Client: What is the target?

Consultant: A RelE/StbE family mRNA interferase toxin from a type II toxin-antitoxin system in TACK group archaea. The site spans an exposed strand and neighboring helices.

Client: Here is the target: MPYRAAFTRSFLRELKKLPDDVKSQVLEAINDILANPFSGVKLRGELEGYWRWRVGKYRIIYLIDRESQIVVFLDVGSRKAIYE

And the starting minibinder, of 94 residues: MSYKEKVAKMSPEEKIEFARELMKELIMAAIDVLTGEIPILHLSPDLTPIVELPNKSEEEVKELAERLAKKLKAKVKKIEKKGNSFEVEFEIEN

Modelled complex:
Amino acid sequence: MPYRAAFTRSFLRELKKLPDDVKSQVLEAINDILANPFSGVKLRGELEGYWRWRVGKYRIIYLIDRESQIVVFLDVGSRKAIYE
Amino acid sequence: MSYKEKVAKMSPEEKIEFARELMKELIMAAIDVLTGEIPILHLSPDLTPIVELPNKSEEEVKELAERLAKKLKAKVKKIEKKGNSFEVEFEIEN
């Protein structure tokens, strides 16, 4: 796998809170993102430079550091307006 | 058969599936143990878990490594200092 995963404190805390079935789906999505992070949705406006990946009613917000080959997982949750 | 021999015999497709499962186990161990800094999680080419822990003392790293090893049912293989981080590699026994 070419990309390594960095996790913020916020992401780990939110991931831990998720119901088990959602947590499993998010773990699969993390693997999918690491395999091809550019296949997610690049955000615009105030969230320019961030990426989004949908998991049911939840969303993963992440950054791609192409030079270091790291995906930074910033947050996971059901609220999109909070990421301004 | 040793873990290393088992991995070496896997087809490319088997390695991908095994790596995906192992990465999920590593993340689950991390959410139970790591609550502070931004850890970097990945796998070695031999499919052993690696965790990079920035901005921690050697004593903190040794404690966290043992807690992670317990969650992973593994042993700490080595701890190396790399700049402002420590890299911890684990050895899976099964």
């Amino acid at each position: 796998m070419p990309y390594r995963a960095a996790f913020t404190r916020s992401f780990l805390r939110e991931l831990k809170k998720l119901p088990d079935d959602v947590k499993s789906q998010v773990l699969e999505a993390i693997n999918d993102i690491l395999a091809n992070p550019f296949s997610g949705v690049k955000l615009r406006g105030e969230l320019e430079g961030y990426w989004r990946w949908r998991v049911g009613k939840y969303r993963i917000i992440y950054l791609i550091d192409r030079e270091s080959q790291i995906v930074v997982f910033l947050d996971v949750g059901s609220r999109k307006a909070i990421y301004e | 058969m040793s873990y290393k021999e088992k991995v070496a015999k896997m087809s490319p497709e088997e390695k991908i599936e095994f790596a995906r499962e192992l990465m999920k186990e590593l993340i689950m161990a991390a959410i139970d143990v790591l609550t502070g800094e931004i850890p970097i999680l990945h796998l070695s080419p031999d499919l052993t878990p690696i965790v990079e822990l920035p901005n921690k003392s050697e004593e903190e790293v040794k404690e966290l490594a043992e807690r992670l090893a317990k969650k992973l049912k593994a042993k700490v293989k080595k701890i190396e200092k790399k700049g402002n981080s420590f890299e911890v590699e684990f050895e899976i026994e099964n």

Consultant: All structures and binding effects here are predictions; no binder was made or measured. Each variant mutates the template, the best binder so far.

Client: What does M28W/D32Q do?

Consultant: Predicted affinity decreases sharply. In the binder's second helix, Met28 rests against target Lys23 and Leu27, while Asp32 grazes target Lys16. The variant has no reliable placement; tryptophan may be too bulky.

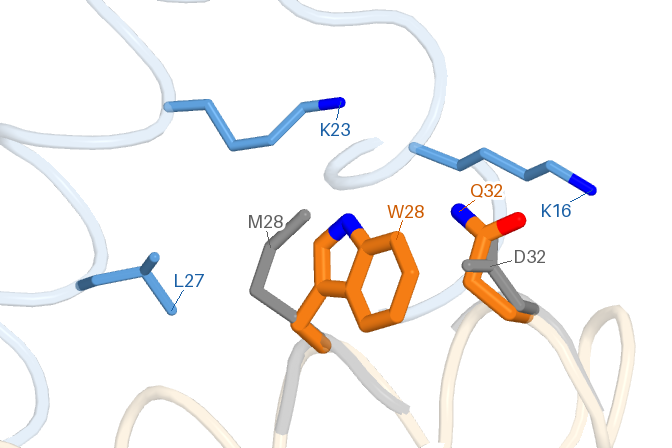
M28W/D32Q overlaid on the template pose near target Lys16, Lys23 and Leu27, with old side chains gray, new ones orange and target residues blue. Here and below, any dashes link polar atoms that lie close in one sampled model; the discussion ignores those that don't recur across predictions.

Client: And I31L/I40S/L41V?

Consultant: It ranks lower. Leu31 retains target Leu15 and Lys16 and adds Leu12, and Val41 preserves its strand contacts. Ser40 loses isoleucine's packing against target Arg4 and Ala6, a plausible cost.

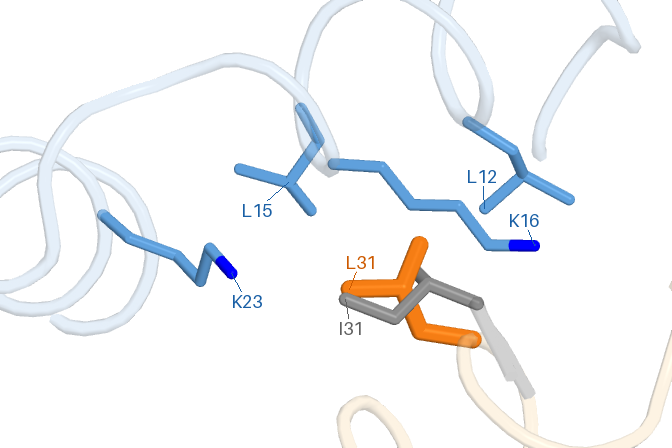
I31L beside target Leu12, Leu15 and Lys16.

Client: What about R20H/I40M?

Consultant: The calculation strongly disfavors it. His20 still meets target Asn31 but, being shorter and mostly neutral, lacks arginine's salt bridges to target Glu28 and Asp32. Met40 trades target Ala6 for Ile70.

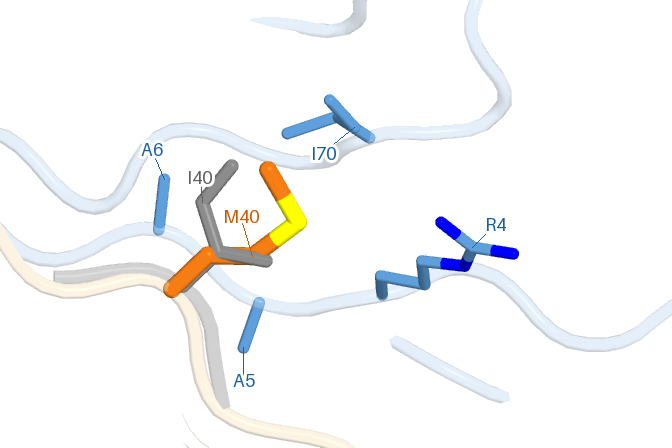
I40M beside target Arg4, Ala6 and Ile70.

Client: How does I31N/L34I fare?

Consultant: It is predicted to bind worse. Polar Asn31 hydrogen-bonds to target Leu12's backbone, perhaps poor compensation for lost packing against target Leu15 and Lys16. Position 34 loses a marginal contact, and binder Ile40 loses target Ala6.

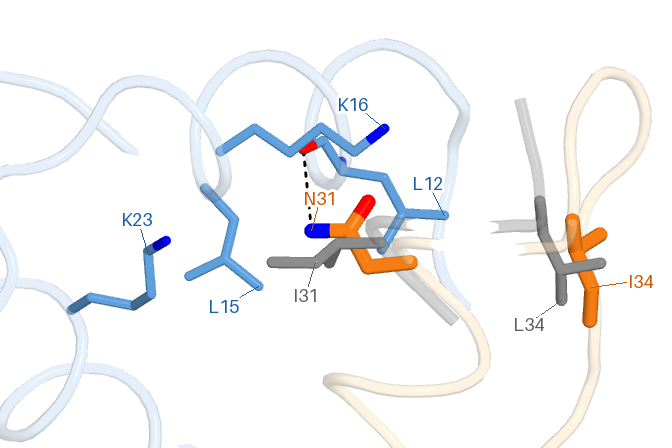
I31N/L34I near target Leu12, Leu15 and Lys16.

Client: And R20T/L41V?

Consultant: The modelled interaction gets much weaker, leaving the pose uncertain. Val41 keeps its contacts in an earlier variant, so suspicion falls on removing binder Arg20's charge opposite target Glu28 and Asp32.

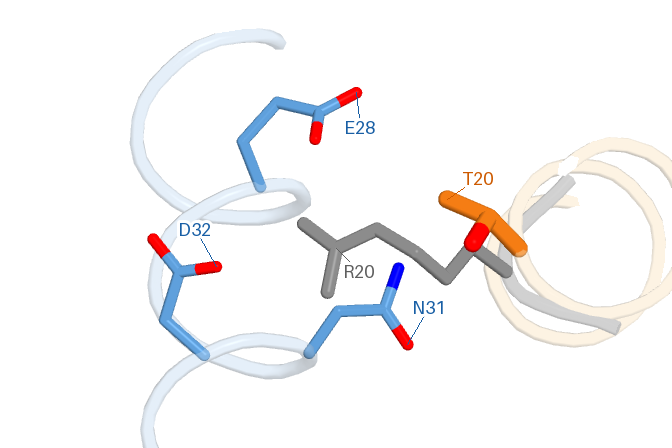
R20T overlaid on the template pose near target Glu28, Asn31 and Asp32.

Client: What happens with T35P/N94Q?

Consultant: Predicted affinity decreases. Pro35 loses threonine's faint touch on target Arg9, and binder Ile38 leaves target Thr8, so rigid proline may distort this loop. Position 94 has no lasting contact either way.

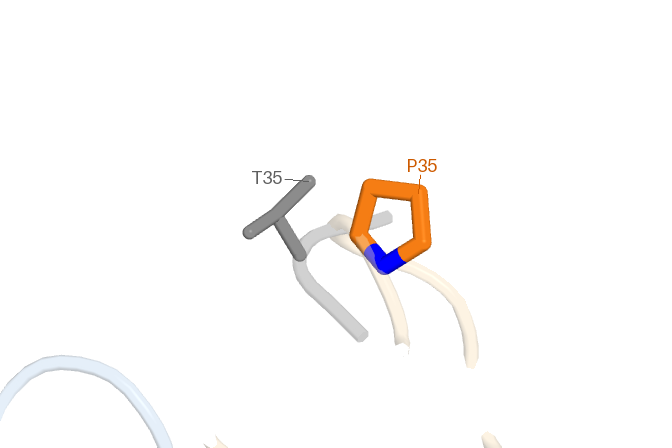
T35P, with no target residue close enough to draw.

Client: And L41A/H42Q?

Consultant: This pair is disfavored. Ala41 keeps the backbone hydrogen bond to target Ala5 but loses leucine's hydrophobic packing against target Phe7, probably the main cost. Gln42 still meets target Arg4, and binder Met23 gains packing against target Asn31.

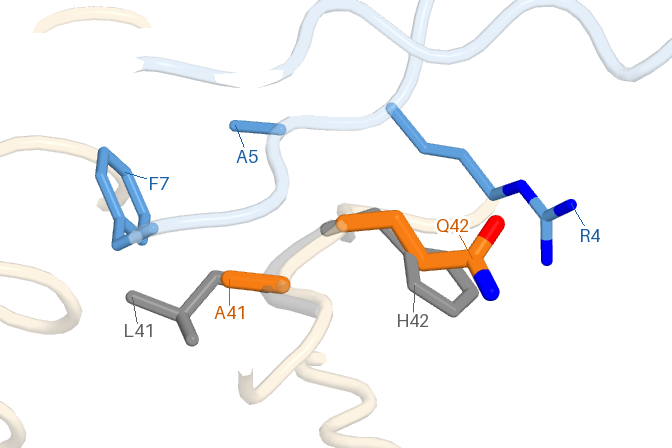
L41A/H42Q beside target Arg4, Ala5 and Phe7.

Client: What of K24M/E37N/L41F?

Consultant: It ranks far lower, with no dependable pose. Neutral methionine cannot reproduce binder Lys24's salt bridge to target Glu28, and Phe41 might crowd target Phe7. Binder Glu37 has no steady contact to lose.

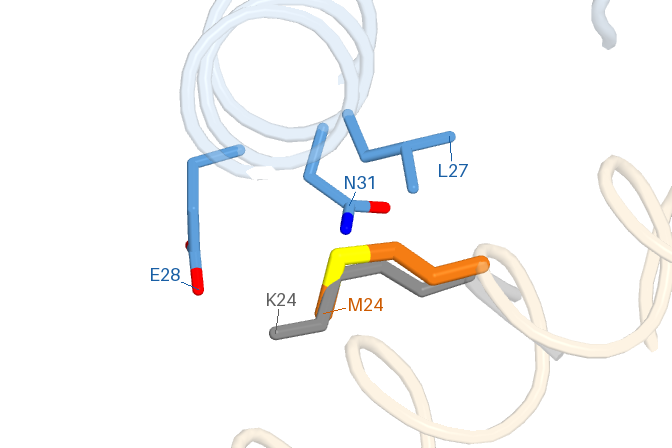
K24M near target Leu27, Glu28 and Asn31.

Client: And I31A/T35S?

Consultant: Predicted affinity is essentially unchanged. Ala31 keeps target Lys16 and swaps Leu15 for Leu12, while binder Met28 picks up target Leu15, possibly compensating. Ser35, like threonine, only brushes target Arg9. The starting design remains the template.

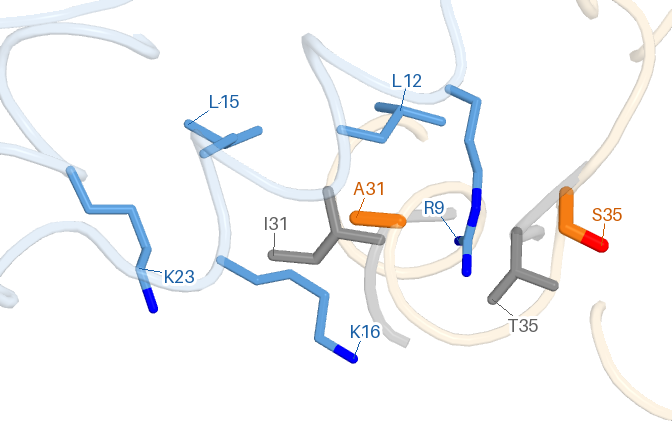
I31A/T35S near target Arg9, Leu12, Leu15 and Lys16.

Client: How about M23F/I31V/S57T?

Consultant: It is predicted to bind better and becomes the template. Where binder Met23 only skims the surface, Phe23 settles against target Ala5 and Leu34. Val31 retains target Leu15 and Lys16, and loop position 57 stays off the interface. A ring covering a hydrophobic patch is the likeliest explanation, though it is not isolated.

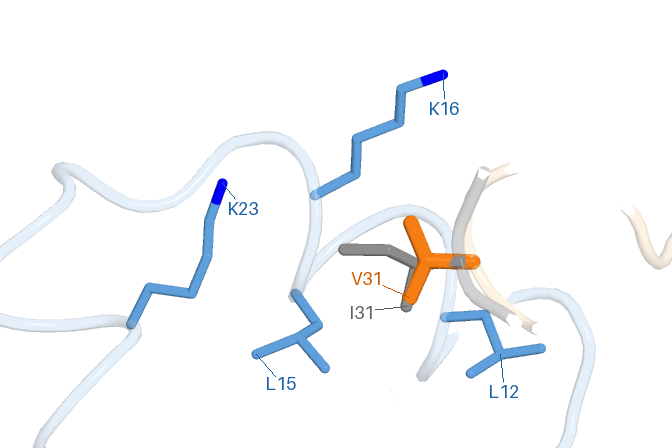
I31V beside target Leu12, Leu15 and Lys16.

Client: And R20H/F23W/L43M?

Consultant: Predicted affinity decreases steeply, and no trustworthy pose emerges. Histidine probably forfeits binder Arg20's salt bridges again, and tryptophan may overfill the patch at target Ala5 and Leu34. Binder Leu43 has only a glancing contact with target Met1 to lose.

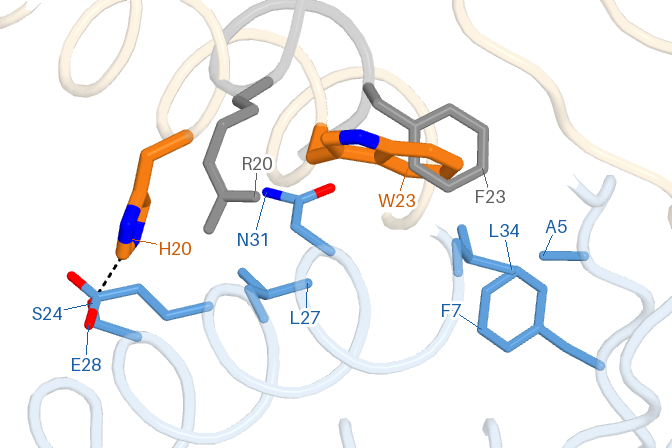
F23W/R20H near target Ala5, Glu28, Asn31 and Leu34.

Client: What does E21N/F23W/L41F give?

Consultant: A much weaker modelled interaction, without a reliable pose. Removing binder Glu21 should ease repulsion from target Glu28, but the larger side chains at 23 and 41 may not fit against the target's strand.

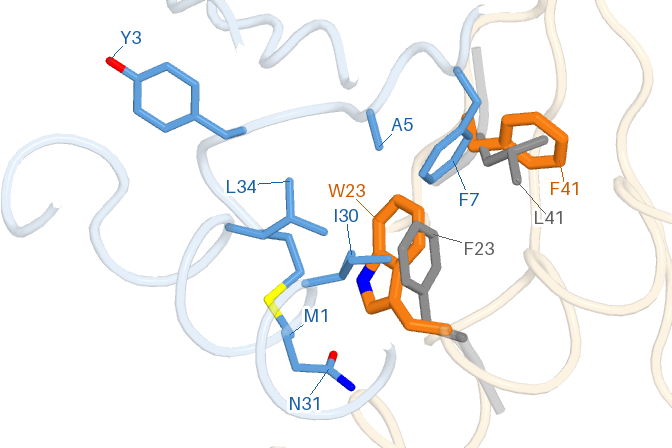
F23W/L41F near target Ala5, Phe7 and Leu34.

Client: And I38S/T48G?

Consultant: Predicted affinity increases greatly, making this the template. Binder Ile38 lies against target Ala6, Phe7 and Thr8, whereas Ser38 merely brushes target Phe7, Thr8 and Arg9. Position 48, in the binder's second strand, has no steady contact before or after. The contacts do not explain the gain.

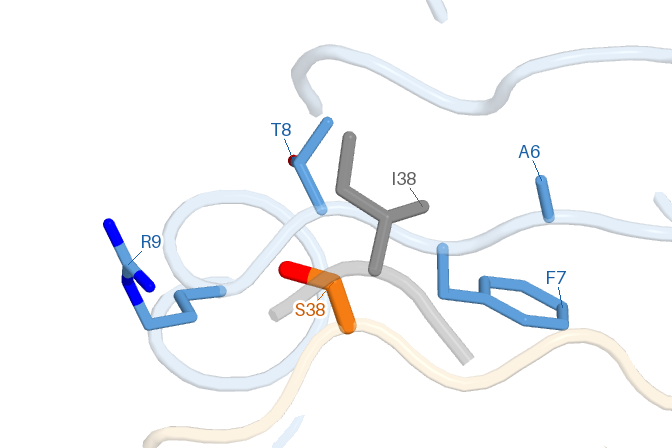
I38S beside target Ala6, Phe7, Thr8 and Arg9.

Client: What about F23M/V31I/S38I?

Consultant: Restoring these starting residues ranks lower. Met23 loses the ring's packing against target Ala5 and Leu34, which may outweigh Ile31 adding target Leu12. Ile38 now only grazes target Phe7.

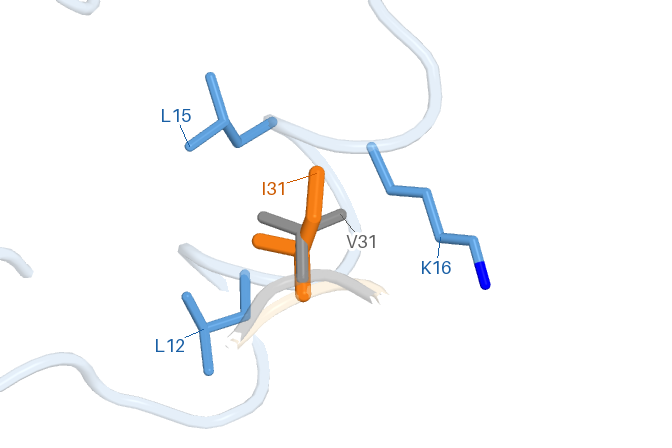
V31I beside target Leu12, Leu15 and Lys16.

Client: And R20E/K24E/S38G?

Consultant: It is heavily disfavored by the calculation and cannot be placed reliably. Both glutamates would face target acids, Glu28 and Asp32, likely turning salt bridges into repulsion. That obscures any effect of glycine in the loop.

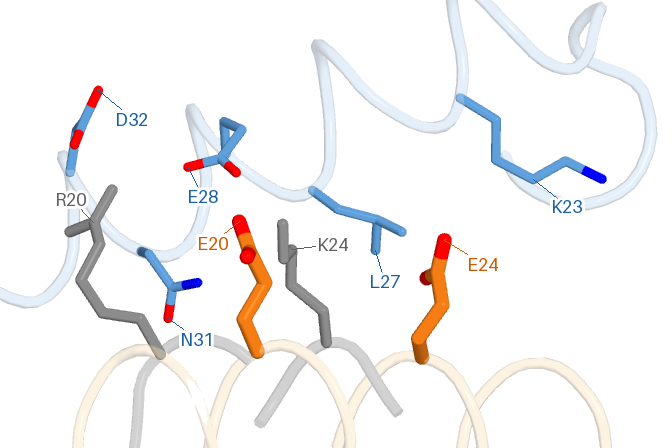
R20E/K24E overlaid on the template pose near target Leu27, Glu28 and Asp32.

Client: How does E37S/S38W do?

Consultant: It is predicted to bind far worse. Ser37 remains peripheral, like glutamate, and Trp38 actually gains packing against target Thr8. The contacts leave the drop unexplained, though this loop may tolerate bulk poorly.

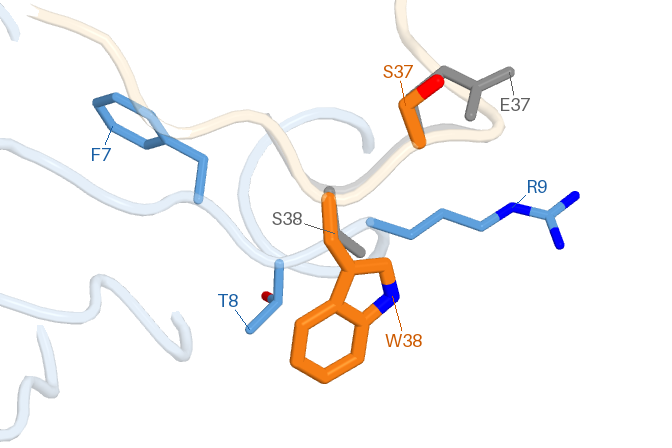
S38W/E37S beside target Phe7, Thr8 and Arg9.

Client: Which design ranks highest overall?

Consultant: The one carrying M23F/I31V/I38S/T48G/S57T, which ranks far above the start and has a confidently predicted interface: MSYKEKVAKMSPEEKIEFARELFKELIMAAVDVLTGESPILHLSPDLGPIVELPNKTEEEVKELAERLAKKLKAKVKKIEKKGNSFEVEFEIEN

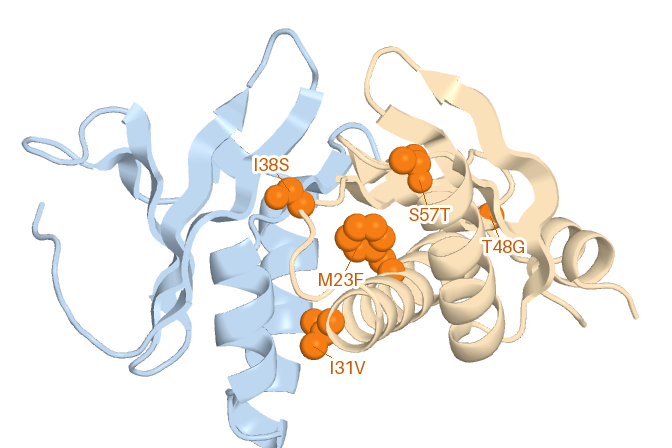
The final complex, with the target pale blue, the binder pale orange and side chains differing from the start as orange spheres.

Client: What does this target want from a binder?

Consultant: The mutations come in groups, so individual preferences are inferred. On the binder's helix, the predictions favor positive Arg20 and Lys24 facing the target's acidic Glu28 and Asp32, alongside a hydrophobic face: Phe23 against target Ala5 and Leu34, Ile27 against target Phe7, Leu27 and Ile30, Met28 against target Lys23 and Leu27, and a modest nonpolar residue such as Val31 against target Leu15 and Lys16.

Binder Pro39 and Leu41 pair backbones with target Phe7 and Ala5. The calculation favors aliphatic Ile40 and Leu41 there, with binder His42 and Glu52 retained against target Arg4, and small Ser38 together with Gly48.

It disfavors variants that remove or reverse the charges at 20 and 24, put tryptophan at 23, 28 or 38, or carry asparagine at 31, proline at 35, or alanine or phenylalanine at 41.